Researcher: The target is the probable GTP-binding protein EngB from Thioalkalivibrio: MRNPFREAEFVLGAGQLDQLPEDTGAEIAFAGRSNAGKSSALNALCERRALARVGRTPGRTQEINVFRLPPTGRRRLVDLPGYGYAKVSARQRAHWDRLIGDYLRERRSLAGLVLIMDIRHPLTPLDETLLHWLAGQPRTLHVVLTKADKVSRSEADRQLQATRRGLEARGLEATLQTFSALKRKGVDDLRGLLLDWLDAADPEGQTTGAHRAPD

The starting binder is a nanobody, numbered sequentially along its chain: QVQLQESGGGLVQPGGSLRLSCAASGFTVSRYPMGWFRQAPGKEREFVAASYGGYGNTNYADSVKGRFTISTDNAKNTVYLQMNSLNSGDTAVYYCAATPFFGLDLSDPENYVYWGQGTQVTVSS

Predicted structure:
């Protein structure tokens, strides 16, 4: 199988940390402000039209959605609830902040975090709670600036540099890329990086000889 | 703060070999695209090789393919350039570079953010 993300299978939605699958193997979490393009990026990565929607129960937008990857199921994709919804109560927001913070602090199988930002508005104030947690609990971080088709090449380069500088000013080590689900640009780069993360964190979970030699 | 320090340069006879090292601090080499460039006196800086931390995604300038190999040692947080079958055209200052950006043309030096100070390689005639 050349793209193991293509066969991602929904496992559960967790509203509490103790509802997550056993903390073994390796997983990659996806985070981002609501409407930043996280669902589109997940769908593009998995070559699916509605993976993120299939994994959600109506009315449960505030859950951690877990997808397992074949063949062993020891590898997972984790869709964290989007933040910044205007229509959530302060109590629900405080719950999300605790859930995400606890997840980042406690989840041992978390190999890395993909943080989704709209390239036109990276590093918004809505991202600050998550960035604060990341600065206090370092994790492997990759930032995906989505909707790159909406800006010029020179503007995309400026936003990459500005976002890098902003993360460094907050004490965060991160890699970054631009991404366009519409143009299908950056998908292969993301897939390769995430496979590298999973292989490093769970070397026994990959089938022997499954990776093709680079050209 | 991110720093790159090259070492391993020197004098070598034609047909000889050298291994350049690039020790990194302030970031993890296995997570970042890394590149080697070189610059001979009076010439523009030239792409040599690039990798994503030692995985099979590597790229080489045509002039060094089959002779040079880029690799990493994650335990030492170090990137190497193994240079074999050296000739006079390989005489240059060699620079290690890193970028946090994925999906950019790694042969373009403008896409790299962090640079070492360089190490001299001289292939004597």
């Amino acid at each position: 199988m050349r793209n193991p993300f293509r066969e991602a299978e929904f496992v559960l939605g967790a509203g509490q940390l103790d509802q997550l699958p056993e903390d073994t193997g390796a997983e990659i979490a996806f985070a981002g402000r609501s409407n930043a393009g996280k669902s589109s990026a997940l769908n593009a990565l998995c070559e699916r039209r509605a993976l993120a929607r299939v994994g959600r129960t109506p009315g449960r937008t505030q859950e951690i959605n877990v997808f397992r990857l074949p063949p062993t199921g020891r590898r997972r994709l984790v869709d964290l609830p989007g933040y910044g919804y205007a229509k959530v109560s302060a109590r629900q927001r405080a719950h999300w902040d605790r859930l995400i913070g606890d997840y980042l602090r406690e989840r041992r199988s978390l190999a890395g975090l993909v943080l989704i930002m709209d390239i036109r508005h990276p590093l918004t104030p809505l991202d600050e709670t998550l960035l604060h947690w990341l600065a206090g609990q370092p994790r492997t971080l990759h930032v995906v600036l989505t909707k790159a088709d909406k800006v010029s090449r020179s503007e995309a380069d400026r936003q990459l540099q500005a976002t890098r500088r902003g993360l460094e000013a907050r004490g965060l080590e991160a890699t970054l890329q631009t991404f366009s689900a519409l143009k299908r640009k950056g998908v292969d780069d993301l897939r390769g990086l995430l496979l590298d993360w999973l292989d490093a964190a769970d070397p026994e979970g990959q089938t022997t000889g499954a990776h093709r030699a680079p050209d | 703060q991110v720093q790159l320090q090259e070492s391993g340069g020197g004098l070598v006879q034609p047909g000889g070999s050298l291994r350049l090292s690039c020790a990194a601090s302030g970031f993890t080499v296995s997570r970042y695209p890394m590149g080697w460039f070189r610059q001979a006196p009076g010439k523009e800086r030239e792409f040599v090789a690039a990798s994503y931390g030692g995985y099979g995604n590597t790229n080489y300038a045509d002039s060094v393919k089959g002779r040079f190999t880029i690799s990493t040692d994650n335990a030492k947080n170090t990137v190497y350039l193994q240079m074999n079958s050296l000739n006079s055209g390989d005489t240059a200052v060699y620079y290690c570079a890193a970028t946090p950006f994925f999906g950019l043309d790694l042969s373009d030096p403008e896409n790299y953010v962090y640079w070492g100070q360089g190490t001299q390689v001289t292939v004597s005639s």

Modeller: All structures and binding effects discussed here are computed predictions, not laboratory measurements.

Researcher: How would G56→R + N57→R in CDR2, with L104→K in CDR3, change the binder's engagement with the target?

Modeller: They strengthen predicted engagement. G56 and N57 have no steady contacts, and L104 only grazes target L160. Now R56 forms salt bridges with the target's helical D196 and D199, R57 pairs with D196 and rests on G192, and K104 pairs with D157. R56 also packs against D196, while binder Y55 stops doing so. Matching these acidic patches with positive charges probably helps, though no single mutation can take the credit. All three enter the working design.

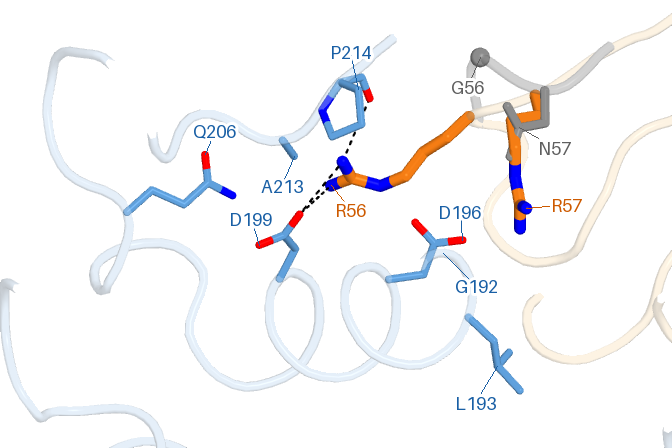
G56→R + N57→R near target G192, D196 and D199, with old side chains gray, new ones orange and target residues blue. Only one of the repeated predictions is pictured each time, with dashes for its possible hydrogen bonds; a bond that most other predictions lack is treated as absent in the text.

Researcher: If K104→H were the only difference from the working design, would binding remain the same?

Modeller: No, it is predicted to decrease. The salt bridge to target D157 gives way to glancing contact with D157 and L160. Histidine is shorter and mostly uncharged, which probably makes it a poorer partner for aspartate. K104 stays.

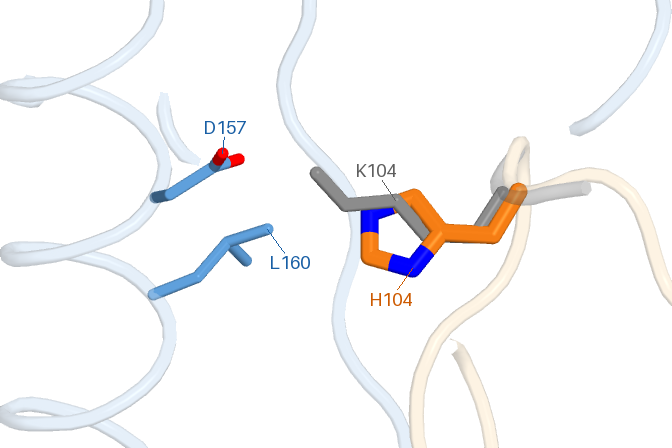
K104→H beside target D157 and L160.

Researcher: What happens when the binder carries R31→H + Y32→H in CDR1, plus G103→K in CDR3?

Modeller: Predicted binding deteriorates sharply, so these are dropped. In the working design, R31 hydrogen-bonds to target T140 and forms a salt bridge with E173. Y32 lies against target E173 and T175 and bonds to the A174 backbone, while G103 brushes D189. The variant cannot be placed reliably, so its contacts offer no explanation.

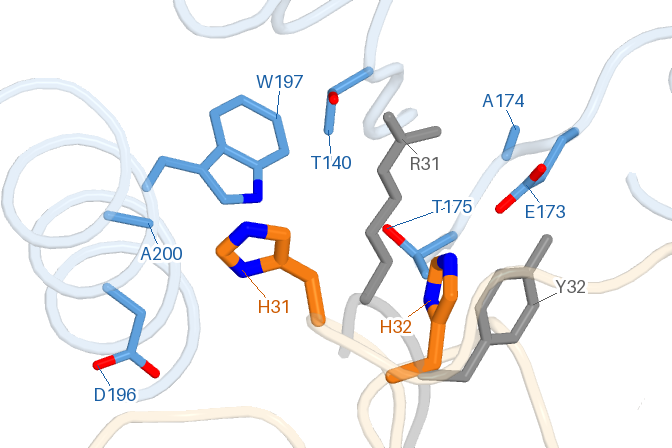
R31→H + Y32→H laid onto the earlier design's pose, near target T140, E173, A174 and T175.

Researcher: How would F27→W + P100→F + K104→S change engagement?

Modeller: They greatly weaken modelled engagement, and none is kept. F27 in CDR1 normally rests on target E173. P100 in CDR3 sits against target R164 and L176, sharing a backbone hydrogen bond with L176. Replacing that rigid proline might disturb the loop, and serine lacks K104's charge for target D157. With no dependable pose for the variant, the cause stays uncertain.

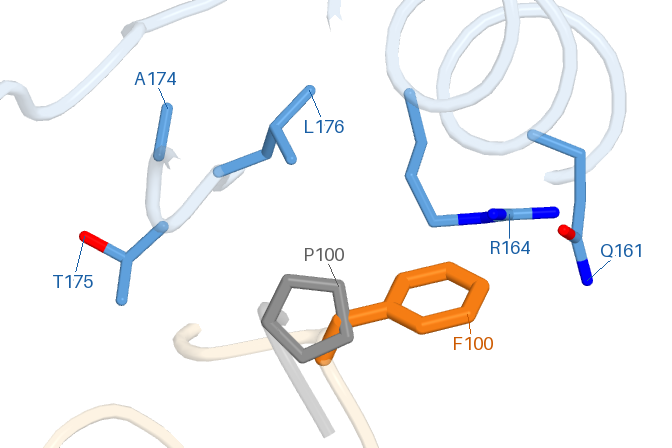
P100→F near target Q161, R164 and L176.

Researcher: Would binding remain the same with R56→S + F101→T + F102→Y?

Modeller: No, it is expected to decrease. Position 56 loses its salt bridges, although binder Y55 returns to target D196. In CDR3, F101 spans target L160, Q161, R164 and L176, whereas the small threonine reaches only L160. Y102 keeps F102's contacts. The losses at 56 and 101 are therefore the likelier causes, and the working design stands.

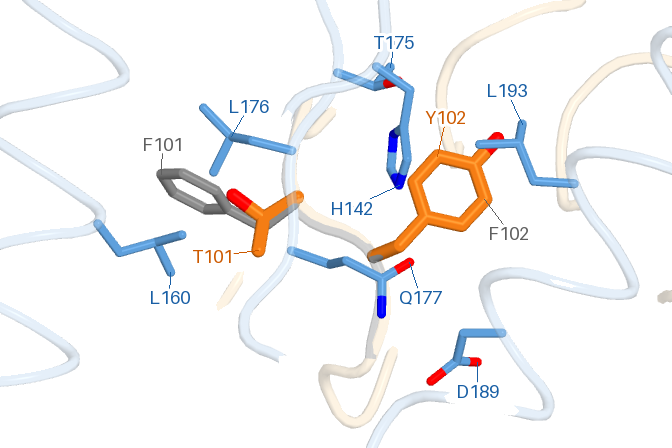
F101→T + F102→Y among target H142, L160, T175, L176 and L193.

Researcher: What happens to binding with R56→I + R57→I + Y114→A?

Modeller: It deteriorates in the prediction, and the binder shifts position. I56 rests on target G192, I57 has no steady partner, and the arginines' salt bridges disappear, though binder Y55 again meets D196. In CDR3, alanine removes Y114's hydrogen bond to target E168. Any of these lost polar interactions could matter. The mutations are set aside.

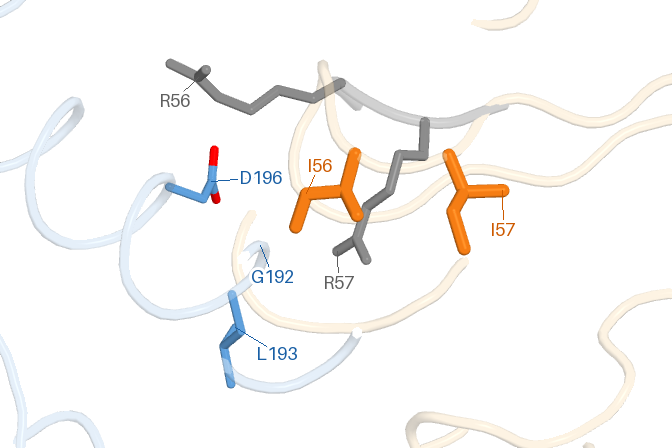
R56→I + R57→I near target G192, L193 and D196, with the old binder laid onto the new pose.

Researcher: How would F102→Y alone change engagement?

Modeller: It leaves predicted engagement about unchanged. Either ring lies against target H142, T175 and L193, and the backbone hydrogen bond with L176 persists. Elsewhere, binder R56 loses its packing against D196. The added hydroxyl seems tolerated without offering anything, so F102 stays after this round.

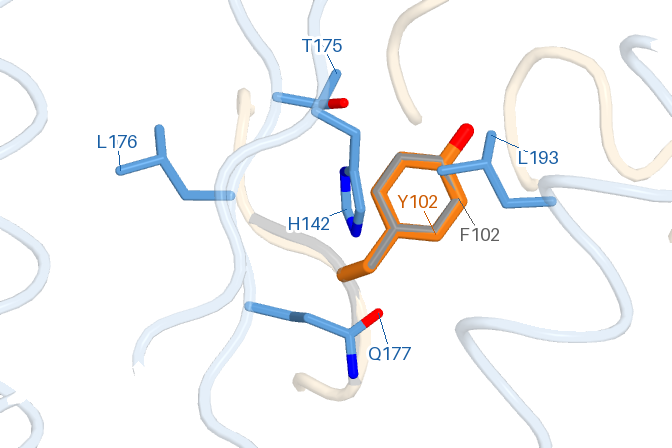
F102→Y beside target H142, T175, L176 and L193.

Researcher: If G103→V were the only difference, would binding remain the same?

Modeller: No, computed binding falls steeply, and no reliable pose emerges. G103 only skims target D189, so lost contact hardly explains this. Glycine may allow a backbone shape or close approach that branched valine cannot, which would also fit the earlier variant containing G103→K. Glycine is retained.

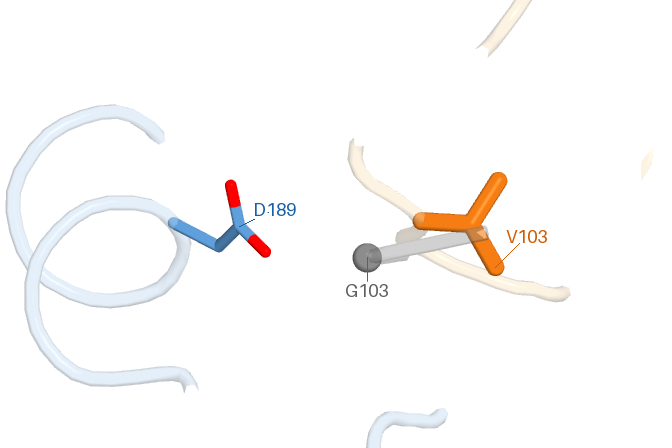
G103→V near target D189.

Researcher: What happens when the binder carries Y55→G + R56→S + F101→V?

Modeller: Predicted binding stays roughly level. Neither residue at 55 has a steady contact. S56 trades the salt bridges for a hydrogen bond to target D196, and V101 keeps only target L160 from the patch that phenylalanine covers. The contacts don't fully explain why this costs so little, but neither R56 nor F101 appears indispensable. The working design is unchanged.

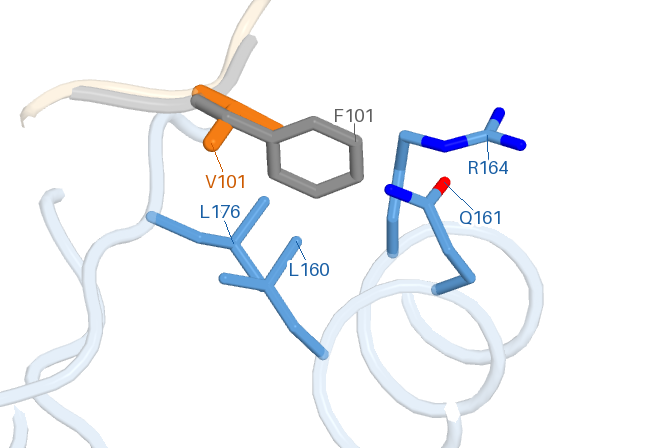
F101→V beside target L160, Q161, R164 and L176.

Researcher: How would Y32→M + G53→H + F101→W change engagement?

Modeller: They weaken it in the model. M32 gives up tyrosine's packing and its bond to the target's A174 backbone, merely grazing A174 and T175. H53 in CDR2 gains contact with target L193 where glycine has none, and W101 covers the same residues as F101. Losing the ring at 32 is a plausible cause, though this round doesn't isolate it. None carries forward.

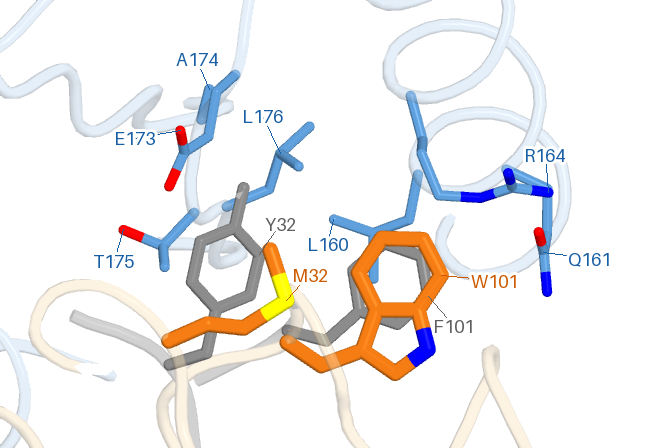
Y32→M + F101→W with target L160, R164, E173, A174 and T175.

Researcher: With only R56→Y, would binding remain the same?

Modeller: No, predicted binding decreases. Tyrosine still lies against target D196 but cannot form salt bridges with D196 or D199. New packing by binder Y32 on A174 and Y55 on D196 doesn't compensate. A bulky neutral ring seems to suit this acidic spot less well than arginine, or perhaps a small hydrogen-bonding serine. R56 stays.

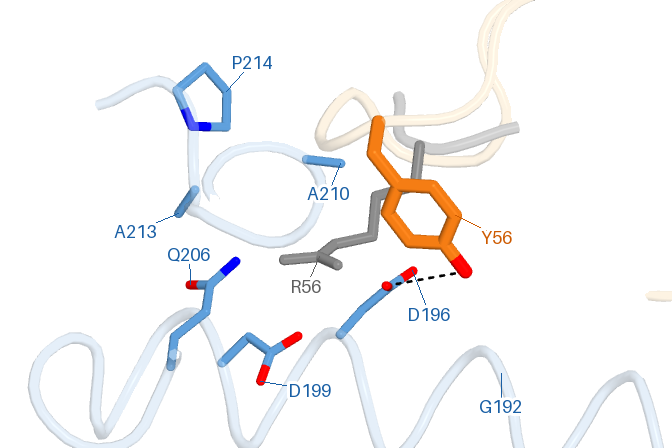
R56→Y near target G192, D196 and D199.

Researcher: What happens to binding with R31→Y?

Modeller: It is predicted to deteriorate greatly. Tyrosine settles against target T140, W197 and A200, but loses arginine's hydrogen bond to T140 and salt bridge with E173. The pose shifts, binder T28 loses a hydrogen bond to E173, and binder F102 leaves H142. This suggests that R31's polar contacts help position the whole nanobody, and it is kept.

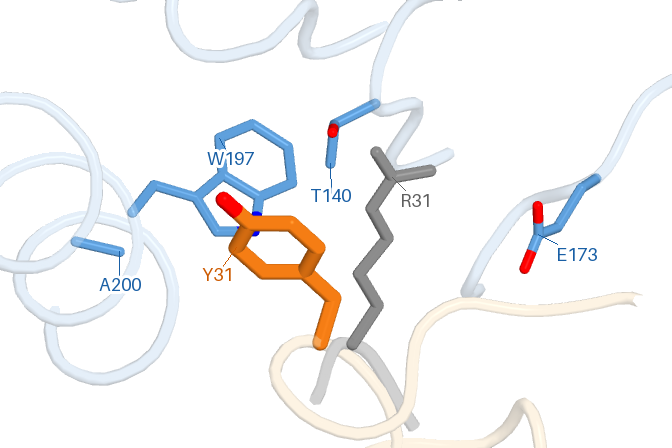
R31→Y among target T140, E173, W197 and A200.

Researcher: How would Y32→W change engagement?

Modeller: It strengthens predicted engagement. Tryptophan preserves the packing against target E173 and T175, and hydrogen-bonds to E173 in place of the A174 backbone. Elsewhere, binder Y114 gains a hydrogen bond to R164, while binder R56 loses packing against D196. A broader ring with an NH donor plausibly suits this acidic loop. W32 joins the working design.

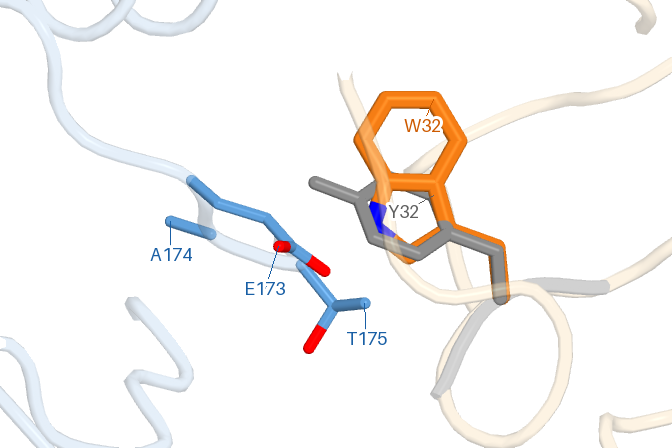
Y32→W beside target E173, A174 and T175.

Researcher: If Y52→I + F102→Y were the only differences, would binding remain the same?

Modeller: No, it is expected to increase. Y52 in CDR2 has no steady contact, and isoleucine just brushes target D196. Y102 retains the packing against target H142, T175 and L193 and the backbone bond with L176. Since F102→Y alone is about neutral in an earlier background, I52 or the combination may be responsible, but the contacts don't show how. Both are carried forward.

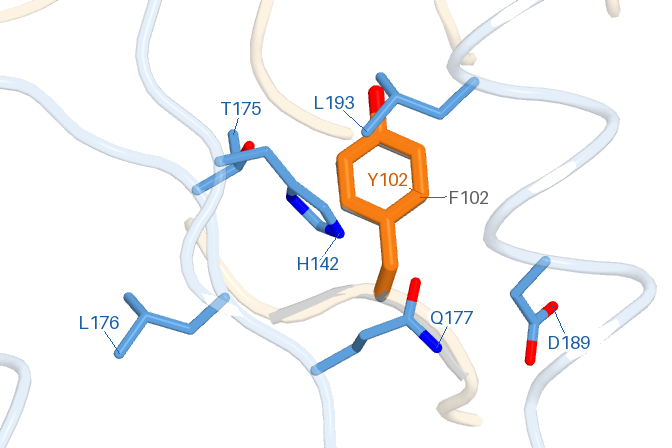
F102→Y with target H142, T175, L176, D189 and L193.

Researcher: What happens when the binder carries R56→L + R57→H?

Modeller: Modelled binding deteriorates severely. In the current working design, R56 packs against target D196, while R57 rests on G192 and forms a salt bridge with D196. Neither replacement holds a steady contact. Removing both positive charges probably loosens CDR2 from this acidic helix, so the arginines remain.

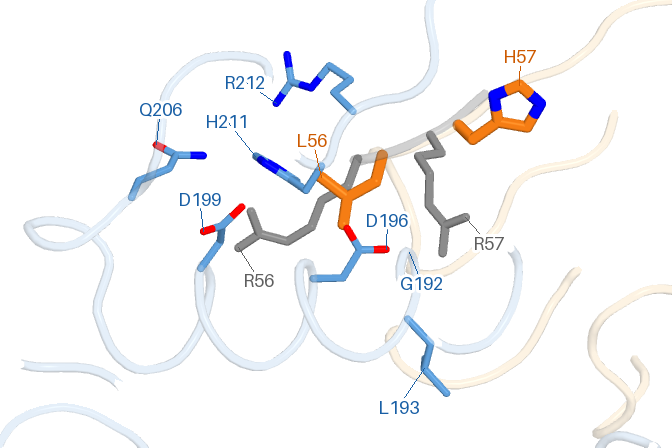
R56→L + R57→H near target G192, D196 and D199.

Researcher: How would R56→S + F101→I + D108→V change engagement?

Modeller: They leave computed engagement about the same. S56 hydrogen-bonds to target D196 in place of arginine's packing. I101 keeps target L160 and R164 but loses Q161 and L176. Position 108 in CDR3 has no steady contact either way, and binder W32 stops packing against E173. Serine at 56 again seems acceptable alongside a smaller hydrophobic residue at 101, but nothing is adopted.

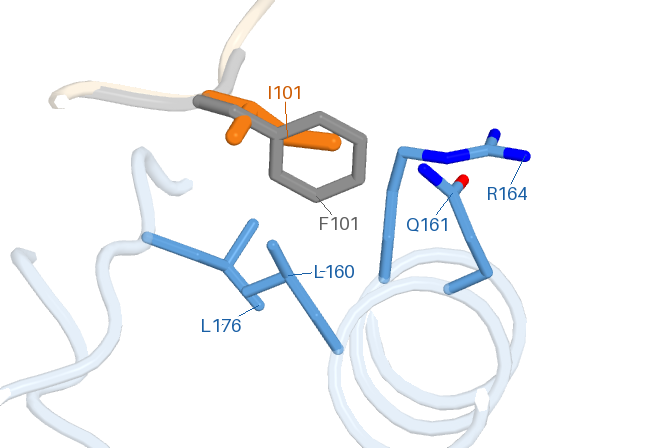
F101→I beside target L160, Q161, R164 and L176.

Researcher: Would binding remain the same with W32→Y + R56→S + K104→L?

Modeller: No, the prediction is a decrease. Y32 recovers its bond to the target's A174 backbone and S56 bonds to D196, but leucine forfeits the salt bridge with D157. Binder F27 also loses its packing against E173, and Y114 its bond to R164. Earlier single mutations favor W32 over tyrosine and K104 over histidine, so both positions may contribute. The working design stands.

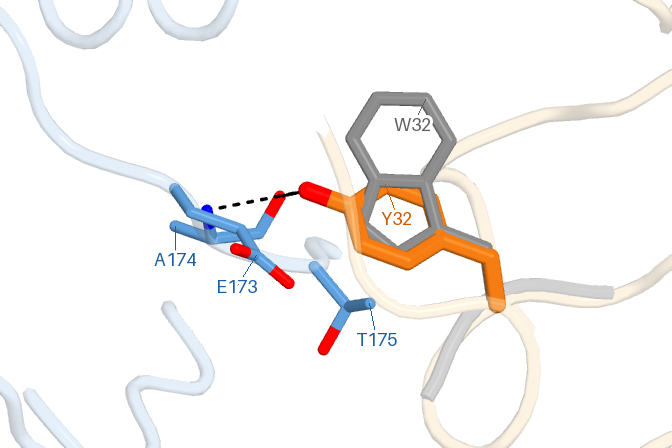
W32→Y beside target E173, A174 and T175.

Researcher: Which design comes out best overall?

Modeller: The one carrying Y32→W + Y52→I + G56→R + N57→R + F102→Y + L104→K. It is predicted to bind far better than the start, with a confidently modelled interface. Its sequence is: QVQLQESGGGLVQPGGSLRLSCAASGFTVSRWPMGWFRQAPGKEREFVAASIGGYRRTNYADSVKGRFTISTDNAKNTVYLQMNSLNSGDTAVYYCAATPFYGKDLSDPENYVYWGQGTQVTVSS

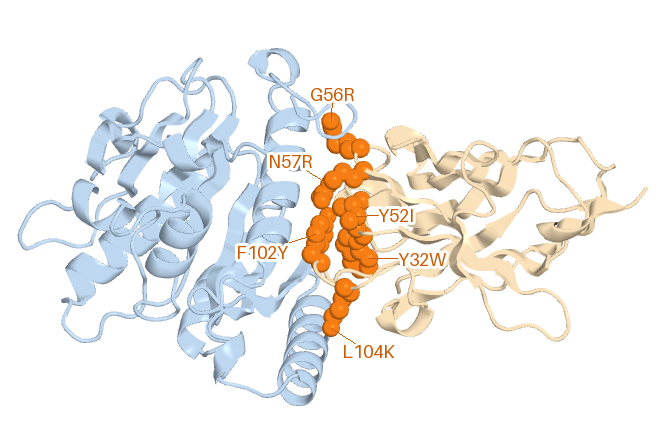
The whole final complex, with the target pale blue, the binder pale orange and side chains that differ from the start as orange spheres.

Researcher: What does this target want from a binder?

Modeller: The predictions favor positive side chains facing its acidic residues: binder R31 at target E173 and neighboring T140, R57 and R56 at D196, and K104 at D157. Position 56 can accept serine in some combinations. They also favor tryptophan at binder 32, against target E173 and T175.

In CDR3, P100 and an aromatic residue at 102 make backbone bonds to the target's strand at L176, with Y102 favored when paired with I52. Position 101 appears to suit a hydrophobic side chain against target L160, with some freedom in size, and Y114 supplies hydrogen bonds to target R164 and E168.

The predictions argue most strongly against tyrosine at 31, valine in place of G103, and removing both CDR2 arginines. They also disfavor tyrosine at 56 and giving up the charge at 104.